# A minibinder against a nuclear transport factor 2 family protein

The target was a nuclear transport factor 2 family protein from Zunongwangia. Its binding site lay mostly across β-strands, with one loop at the side, and mixed aromatic and aliphatic side chains with a few charged ones.

Target sequence: MSLRGKKLVEEFYRLFSNEPKEATALLHPEVTLDWYSSTGYRKLNKTNLTDLIKEMNVSYESLRLETYKTIKEDQNVVIYFSYYVKTIENPEEELPFGDFMVIWELKENLLYKGSQISQLPH

The binder was a 63-residue miniprotein that met this surface with two helices and the loop between them.

Starting sequence: SEFERKVLLNIKIVVKLEERAGDNTDEEEKTLFEMIVKYAKGLGIKVPKTWKDLKEFLDKVPN

Here is the predicted structure of the unmutated complex.
């Protein structure tokens, strides 16, 4: 069963830093992500996003996705969720990592244009 | 500011898509509202403190 629409976006966030190669395979070659957070605005391309995914993979023991809702309209998917992490130093404790609200435009069944708002614990 | 407008536009799109989906529970609306308020606070953006007023406020954000 191929992943499409809502399931594609949910799987991307489930994989993210836990399975970096599989997550990055879901990104369109021309992907862009506009990211708004307390540290300001960043625009990421596939290279930048891949680097972020790899950095998180080496920084954290694991990342857990808690999805609140996913909505699809045409090629647009909205998802809002929280991430929780286990640190390498203390993998017995799970900590909140951040809350996210993201709009993805899909193209060719890949994540193509994203717009993300996040609130990190600090 | 342009940053604030883009953030509010993003929030507006999410709220509009959720409304058009028409399948939200009260709990899902509460979660979204609380996240919006938290994001706005963390970004220094003032938004109304009720769901109804927030939706009216968002309607005025330019597309």

All structures and binding effects here were model predictions, and experiments might show otherwise. Each mutant was built on the best design so far, called the parent, and compared with it. Mutations were always in the binder.

## The start of helix 1 and the far end of helix 2

The first mutant combined F3Y and N10S in helix 1. Binder F3 had rested against target Y36, G40 and Y41, while binder N10 hydrogen-bonded to target S115 and touched I117. The pair greatly weakened predicted binding. Y3 no longer reached target G40, and S10 kept the hydrogen bond but lost target I117. Thinner packing at either site may have been responsible, though the two effects could not be separated.

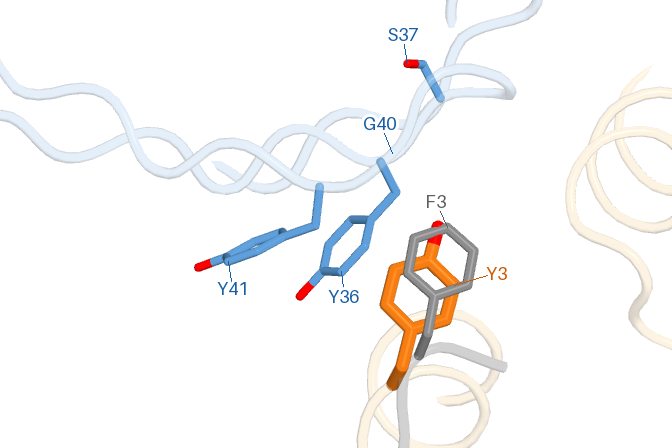
F3Y, with the old side chain in gray, the new one in orange, and target Y36, S37, G40 and Y41 in blue. Each close-up shows one of several predicted models, with close polar atoms joined by dashes; the text follows the consensus of the predictions, so the two can differ.

K38I, in helix 2, replaced a lysine that formed a salt bridge with target D99 and lay against Q119. Relative to the parent, the modelled interaction was neither clearly stronger nor weaker. Isoleucine kept the contact with target Q119 without the charge pair, which suggested that the salt bridge contributed little overall.

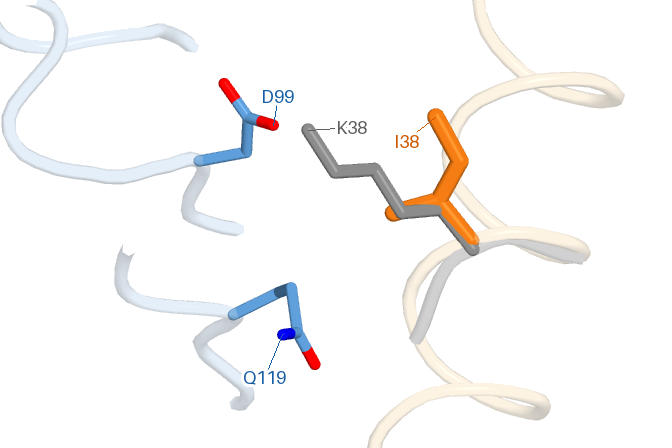
K38I beside target D99 and Q119.

K38N exchanged the same lysine, the partner of target D99 and Q119, for a short amide. The binder was predicted to bind about as well as before. N38 only grazed target Q119, and binder L43 lost its contact with target S37. Position 38 thus appeared tolerant, and neither substitution was carried forward.

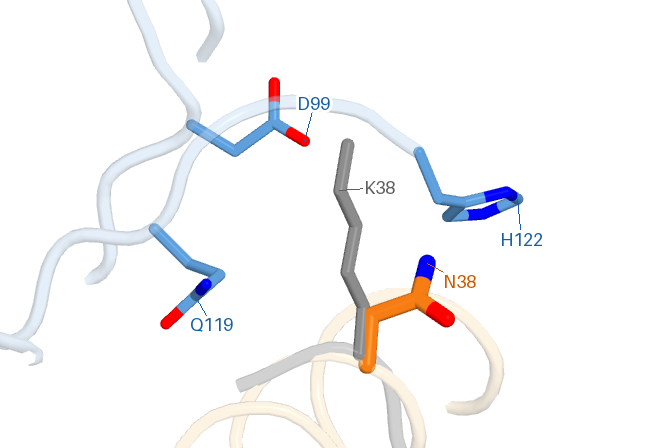
K38N with target D99, Q119 and H122.

K6R and N10T altered the binder lysine lying against target Y36 and the asparagine that met target S115 and I117. In the model, this combination appeared to impair binding. R6 still touched target Y36, while T10 contacted target I103 and I117 but made no hydrogen bond to S115. A β-branched threonine may have suited the helix poorly, although the arginine could also have contributed.

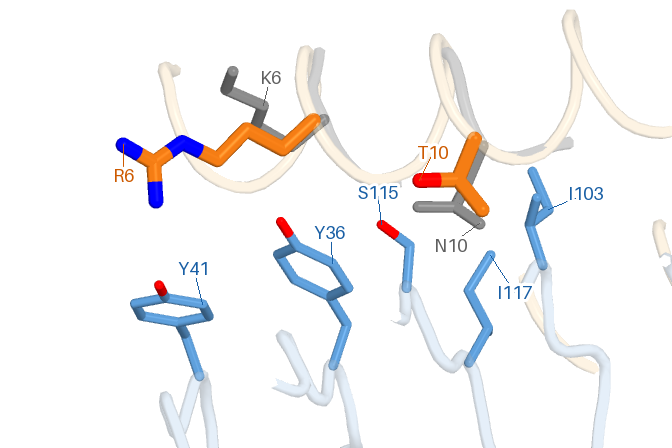
K6R and N10T near target Y36, Y41, I103, S115 and I117.

F3S removed the binder ring that covered target Y36, G40 and Y41. Following this mutation, the complex showed impaired binding in the prediction. Serine made only a glancing contact with target Y36. As a single change, it suggested that this aromatic patch needed a sizeable nonpolar partner.

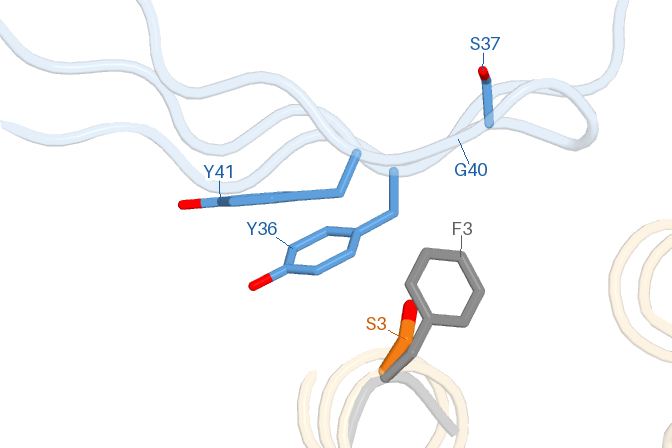
F3S facing target Y36, S37, G40 and Y41.

## The middle of the sheet

N10L was paired with L32V in helix 2. Binder N10 had engaged target S115 and I117, and binder L32 had sat on target Y80 and M101. Together the mutations sharply weakened computed binding. L10 touched target I103, S115 and I117 without a hydrogen bond, while the shorter V32 scarcely reached target K69 and Y80. Among other shifts, binder Y39 lost hydrogen bonds to the target backbone at D99 and M101, and binder E18 gained a salt bridge with target K69. Helix 2 may have been seated less well, but neither mutation could be singled out.

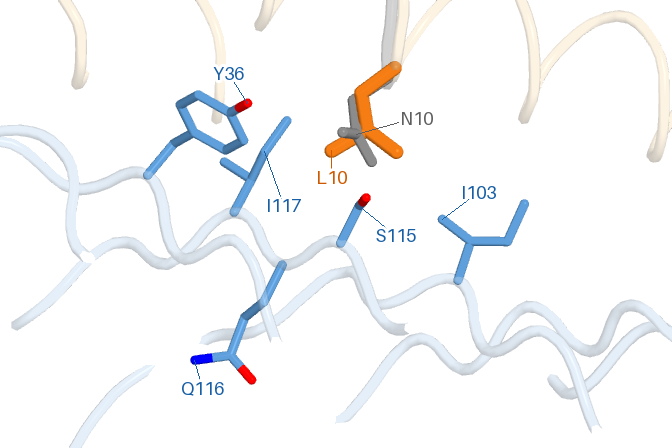
N10L among target I103, S115, Q116 and I117.

L17M changed a helix 1 leucine that contacted target E73 and V78. Compared with the parent, it made the predicted interaction stronger. Methionine kept both contacts and added target I71 and N76. Elsewhere, binder N10 gained packing against target I103, as did binder R20 against target E73. The longer, unbranched side chain probably followed the strand surface more closely. This mutant became the parent.

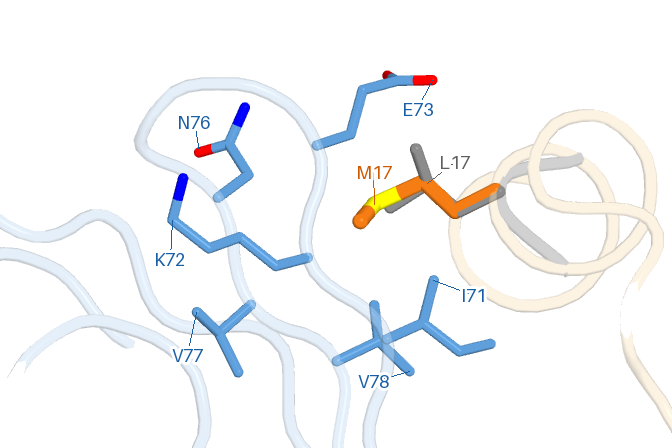
L17M against target I71, E73, N76 and V78.

N10F was made on the new parent, where the asparagine touched target I103 and I117 and hydrogen-bonded to S115. The resulting binder was expected to bind much as the parent did. The ring spread across target M101, V102, I103, S115, Q116 and I117, and binder L32 picked up target M101. Broader packing may have offset the missing hydrogen bond, which was apparently not indispensable. N10 was retained.

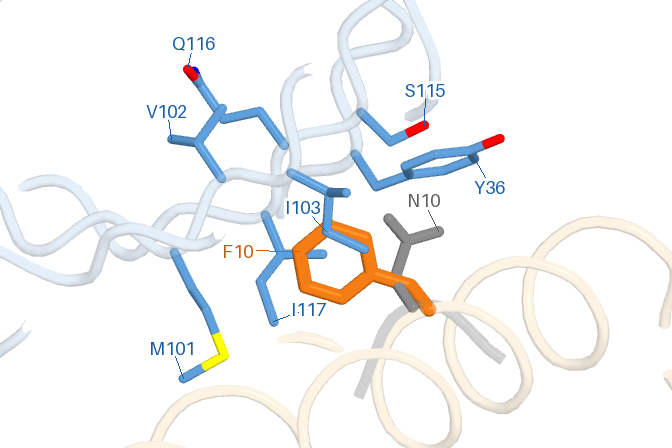
N10F over target M101, I103, S115 and I117.

N10Y and M17S changed both the asparagine at target I103, S115 and I117 and the methionine at target I71, E73, N76 and V78. Modelled together, they appeared to impair binding severely. Neither new residue could be placed reliably, so contacts offered no explanation. Losing the methionine's nonpolar surface was a plausible cost, but a poor fit for tyrosine could not be excluded.

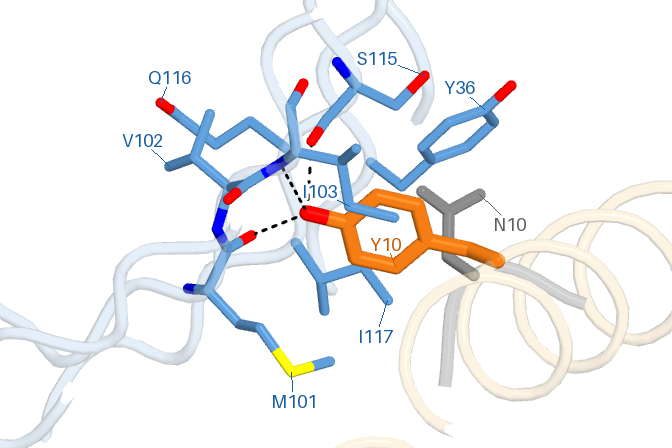
N10Y with target M101, I103, S115 and I117.

## Helix 2 and the surface around target Y68, K69 and Y80

E28D and M35F both lay in helix 2. Binder E28 had leaned on target K69 and formed a salt bridge with it, and binder M35 had touched target Y68 and Y80. After these mutations, computed binding was essentially unchanged. D28 preserved the charge pair and F35 added target F81 and D99, while binder R20 lost its packing against target E73. Each replacement kept the general character of the original, which may explain the tolerance. Neither was kept.

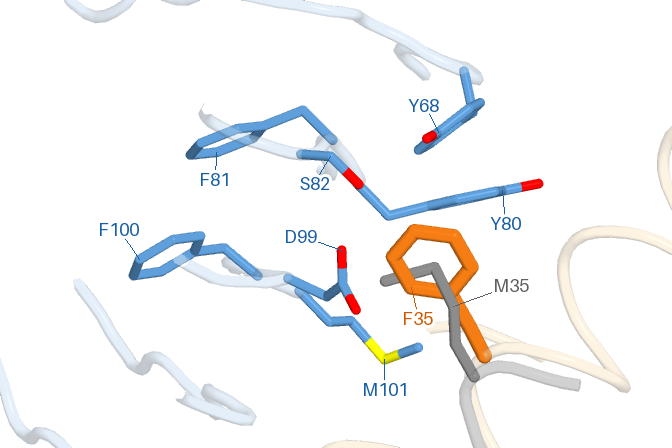
M35F near target Y68, Y80, F81 and D99.

E18R and E28Y replaced two binder glutamates. E18 had contacted target I71 and hydrogen-bonded to Y80, and E28 had paired with target K69. Relative to the parent, the predicted interaction was weaker. R18 kept only target I71, and Y28 lay against target Y68 instead of K69. Removing acidic residues near that lysine while adding a positive charge was probably unfavorable, though each mutation's share was unknown.

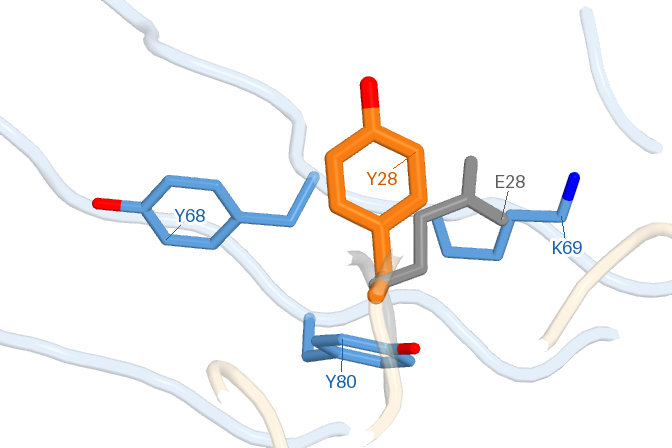
E28Y beside target Y68, K69 and Y80.

I36E put a carboxylate in place of a helix 2 isoleucine that only brushed target M101. The binder was predicted to bind far worse. Glutamate made the same marginal contact, but binder D23 lost its salt bridge with target K69, and binder E28 and T31 lost packing against target K69 and Y68, respectively. The isoleucine may have supported the binder's own core, where a charge could have disturbed the placement of the helix and loop.

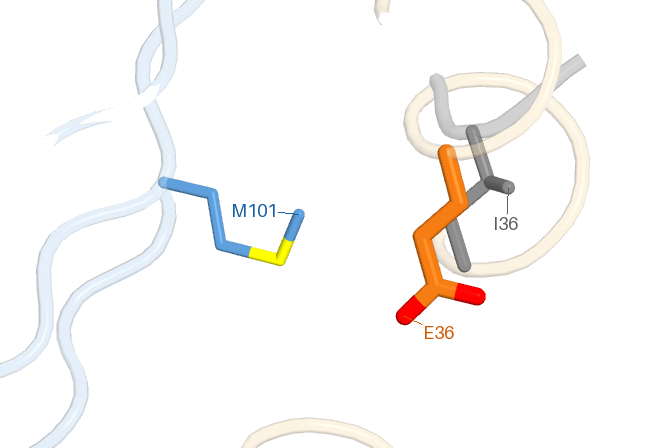
I36E next to target M101.

T31M and L32Y enlarged neighboring binder residues that rested on target Y68 and Y80, respectively. In the model, the pair appeared to impair binding. M31 found no lasting partner, whereas Y32 touched target K69 and Y80. Binder V14 gained target Y80, but binder E28 lost its packing against target K69. Crowding around that lysine or the missing contact with target Y68 could have accounted for the decline.

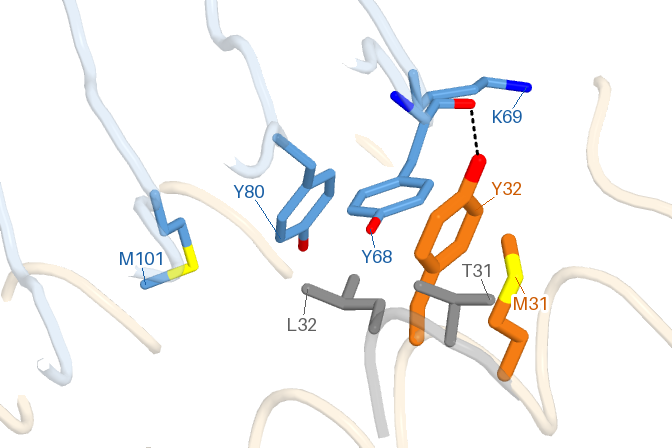
T31M and L32Y with target Y68, K69, Y80 and M101.

## The connecting loop and the face of helix 1

N24D changed a binder loop residue that lay just within reach of target K69 and Y80. It left predicted binding about the same. Aspartate formed a salt bridge with target K69, but binder D23 and E28 already paired with that lysine, so another acid probably had little to add. The parent stayed as it was.

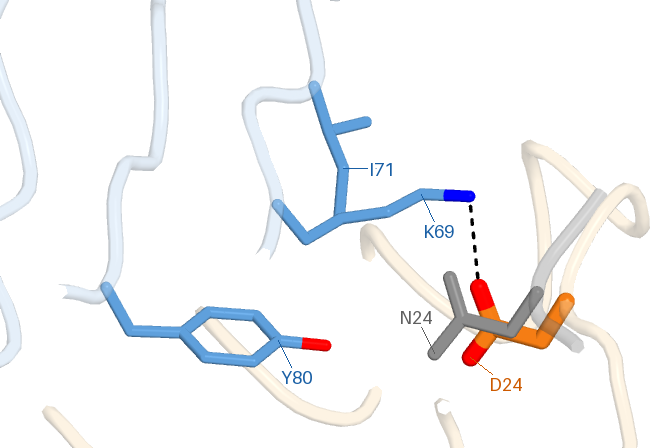
N24D near target K69, I71 and Y80.

I11F and E18F placed two aromatic rings on helix 1. Binder I11 had only skimmed target M101 and I117, while binder E18 had touched target I71 and hydrogen-bonded to Y80. Against the parent, the mutations made the computed interaction stronger. F11 settled onto target M101 and I117, and F18 lay against target K69 and I71. The added nonpolar contact presumably outweighed the loss of the hydrogen bond, along with packing by binder T31 on target Y68 and binder K38 on target Q119. Neither ring was tested alone, and both were carried into the new parent.

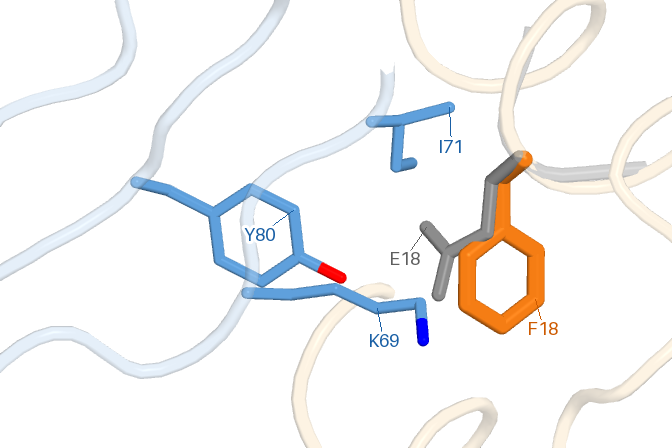
E18F beside target K69, I71 and Y80.

N24E lengthened and charged the loop asparagine, which in this parent made only faint contact with target K69. The binder was predicted to bind no differently to speak of. Glutamate held no steady contact with the target, consistent with a position that mattered little to the interface. The mutation was not kept.

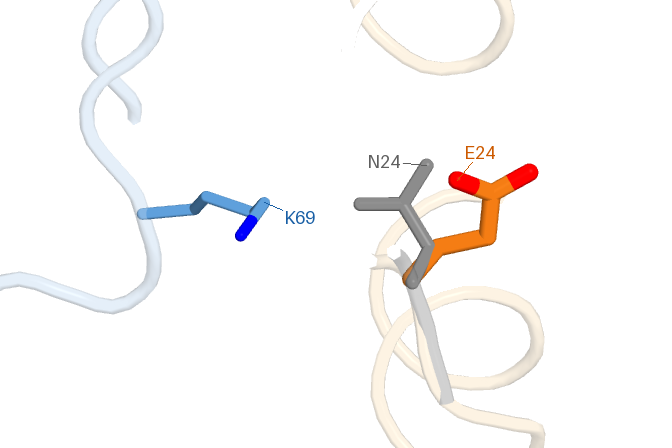
N24E with target K69.

## The whole interface

The best design carried I11F, L17M and E18F. Its predicted binding was far better than that of the starting design, and its interface was modelled with confidence.

Final sequence: SEFERKVLLNFKIVVKMFERAGDNTDEEEKTLFEMIVKYAKGLGIKVPKTWKDLKEFLDKVPN

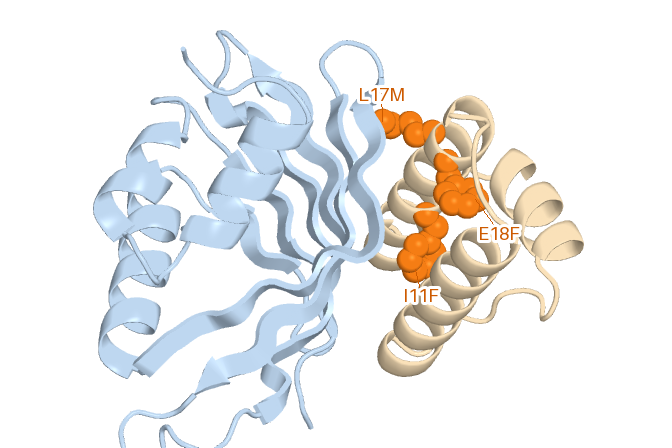
The whole final complex, with the target in pale blue, the binder in pale orange, and the side chains that differ from the start as orange spheres.

The predictions favored a largely nonpolar helix 1 face laid across the sheet. This meant phenylalanine at binder position 3 for target Y36, G40 and Y41, and methionine at 17 for the surface around target I71 and V78. Phenylalanines at 11 and 18 were favored as a pair, the first over target M101 and I117 and the second over K69 and I71. Binder position 10 accepted asparagine or phenylalanine, and its other substitutions were tried only alongside a second mutation.

On helix 2, the favored designs kept an acid at 28 for target K69, leucine at 32 for target Y80, and a large nonpolar residue at 35 for target Y68 and Y80. Binder V14 and Y39 also made broad contacts, the latter with a hydrogen bond to the backbone of target F100, but neither was varied. Salt bridges from positions 24 and 38 made little predicted difference.

The predictions argued against a small polar residue at binder position 3 and against a negative charge at 36, despite that residue's slight contact with the target. Less certainly, because the evidence came from double mutants, they also disfavored serine at 17, a smaller or bulkier residue at 32, and removing acids while adding a positive charge near target K69.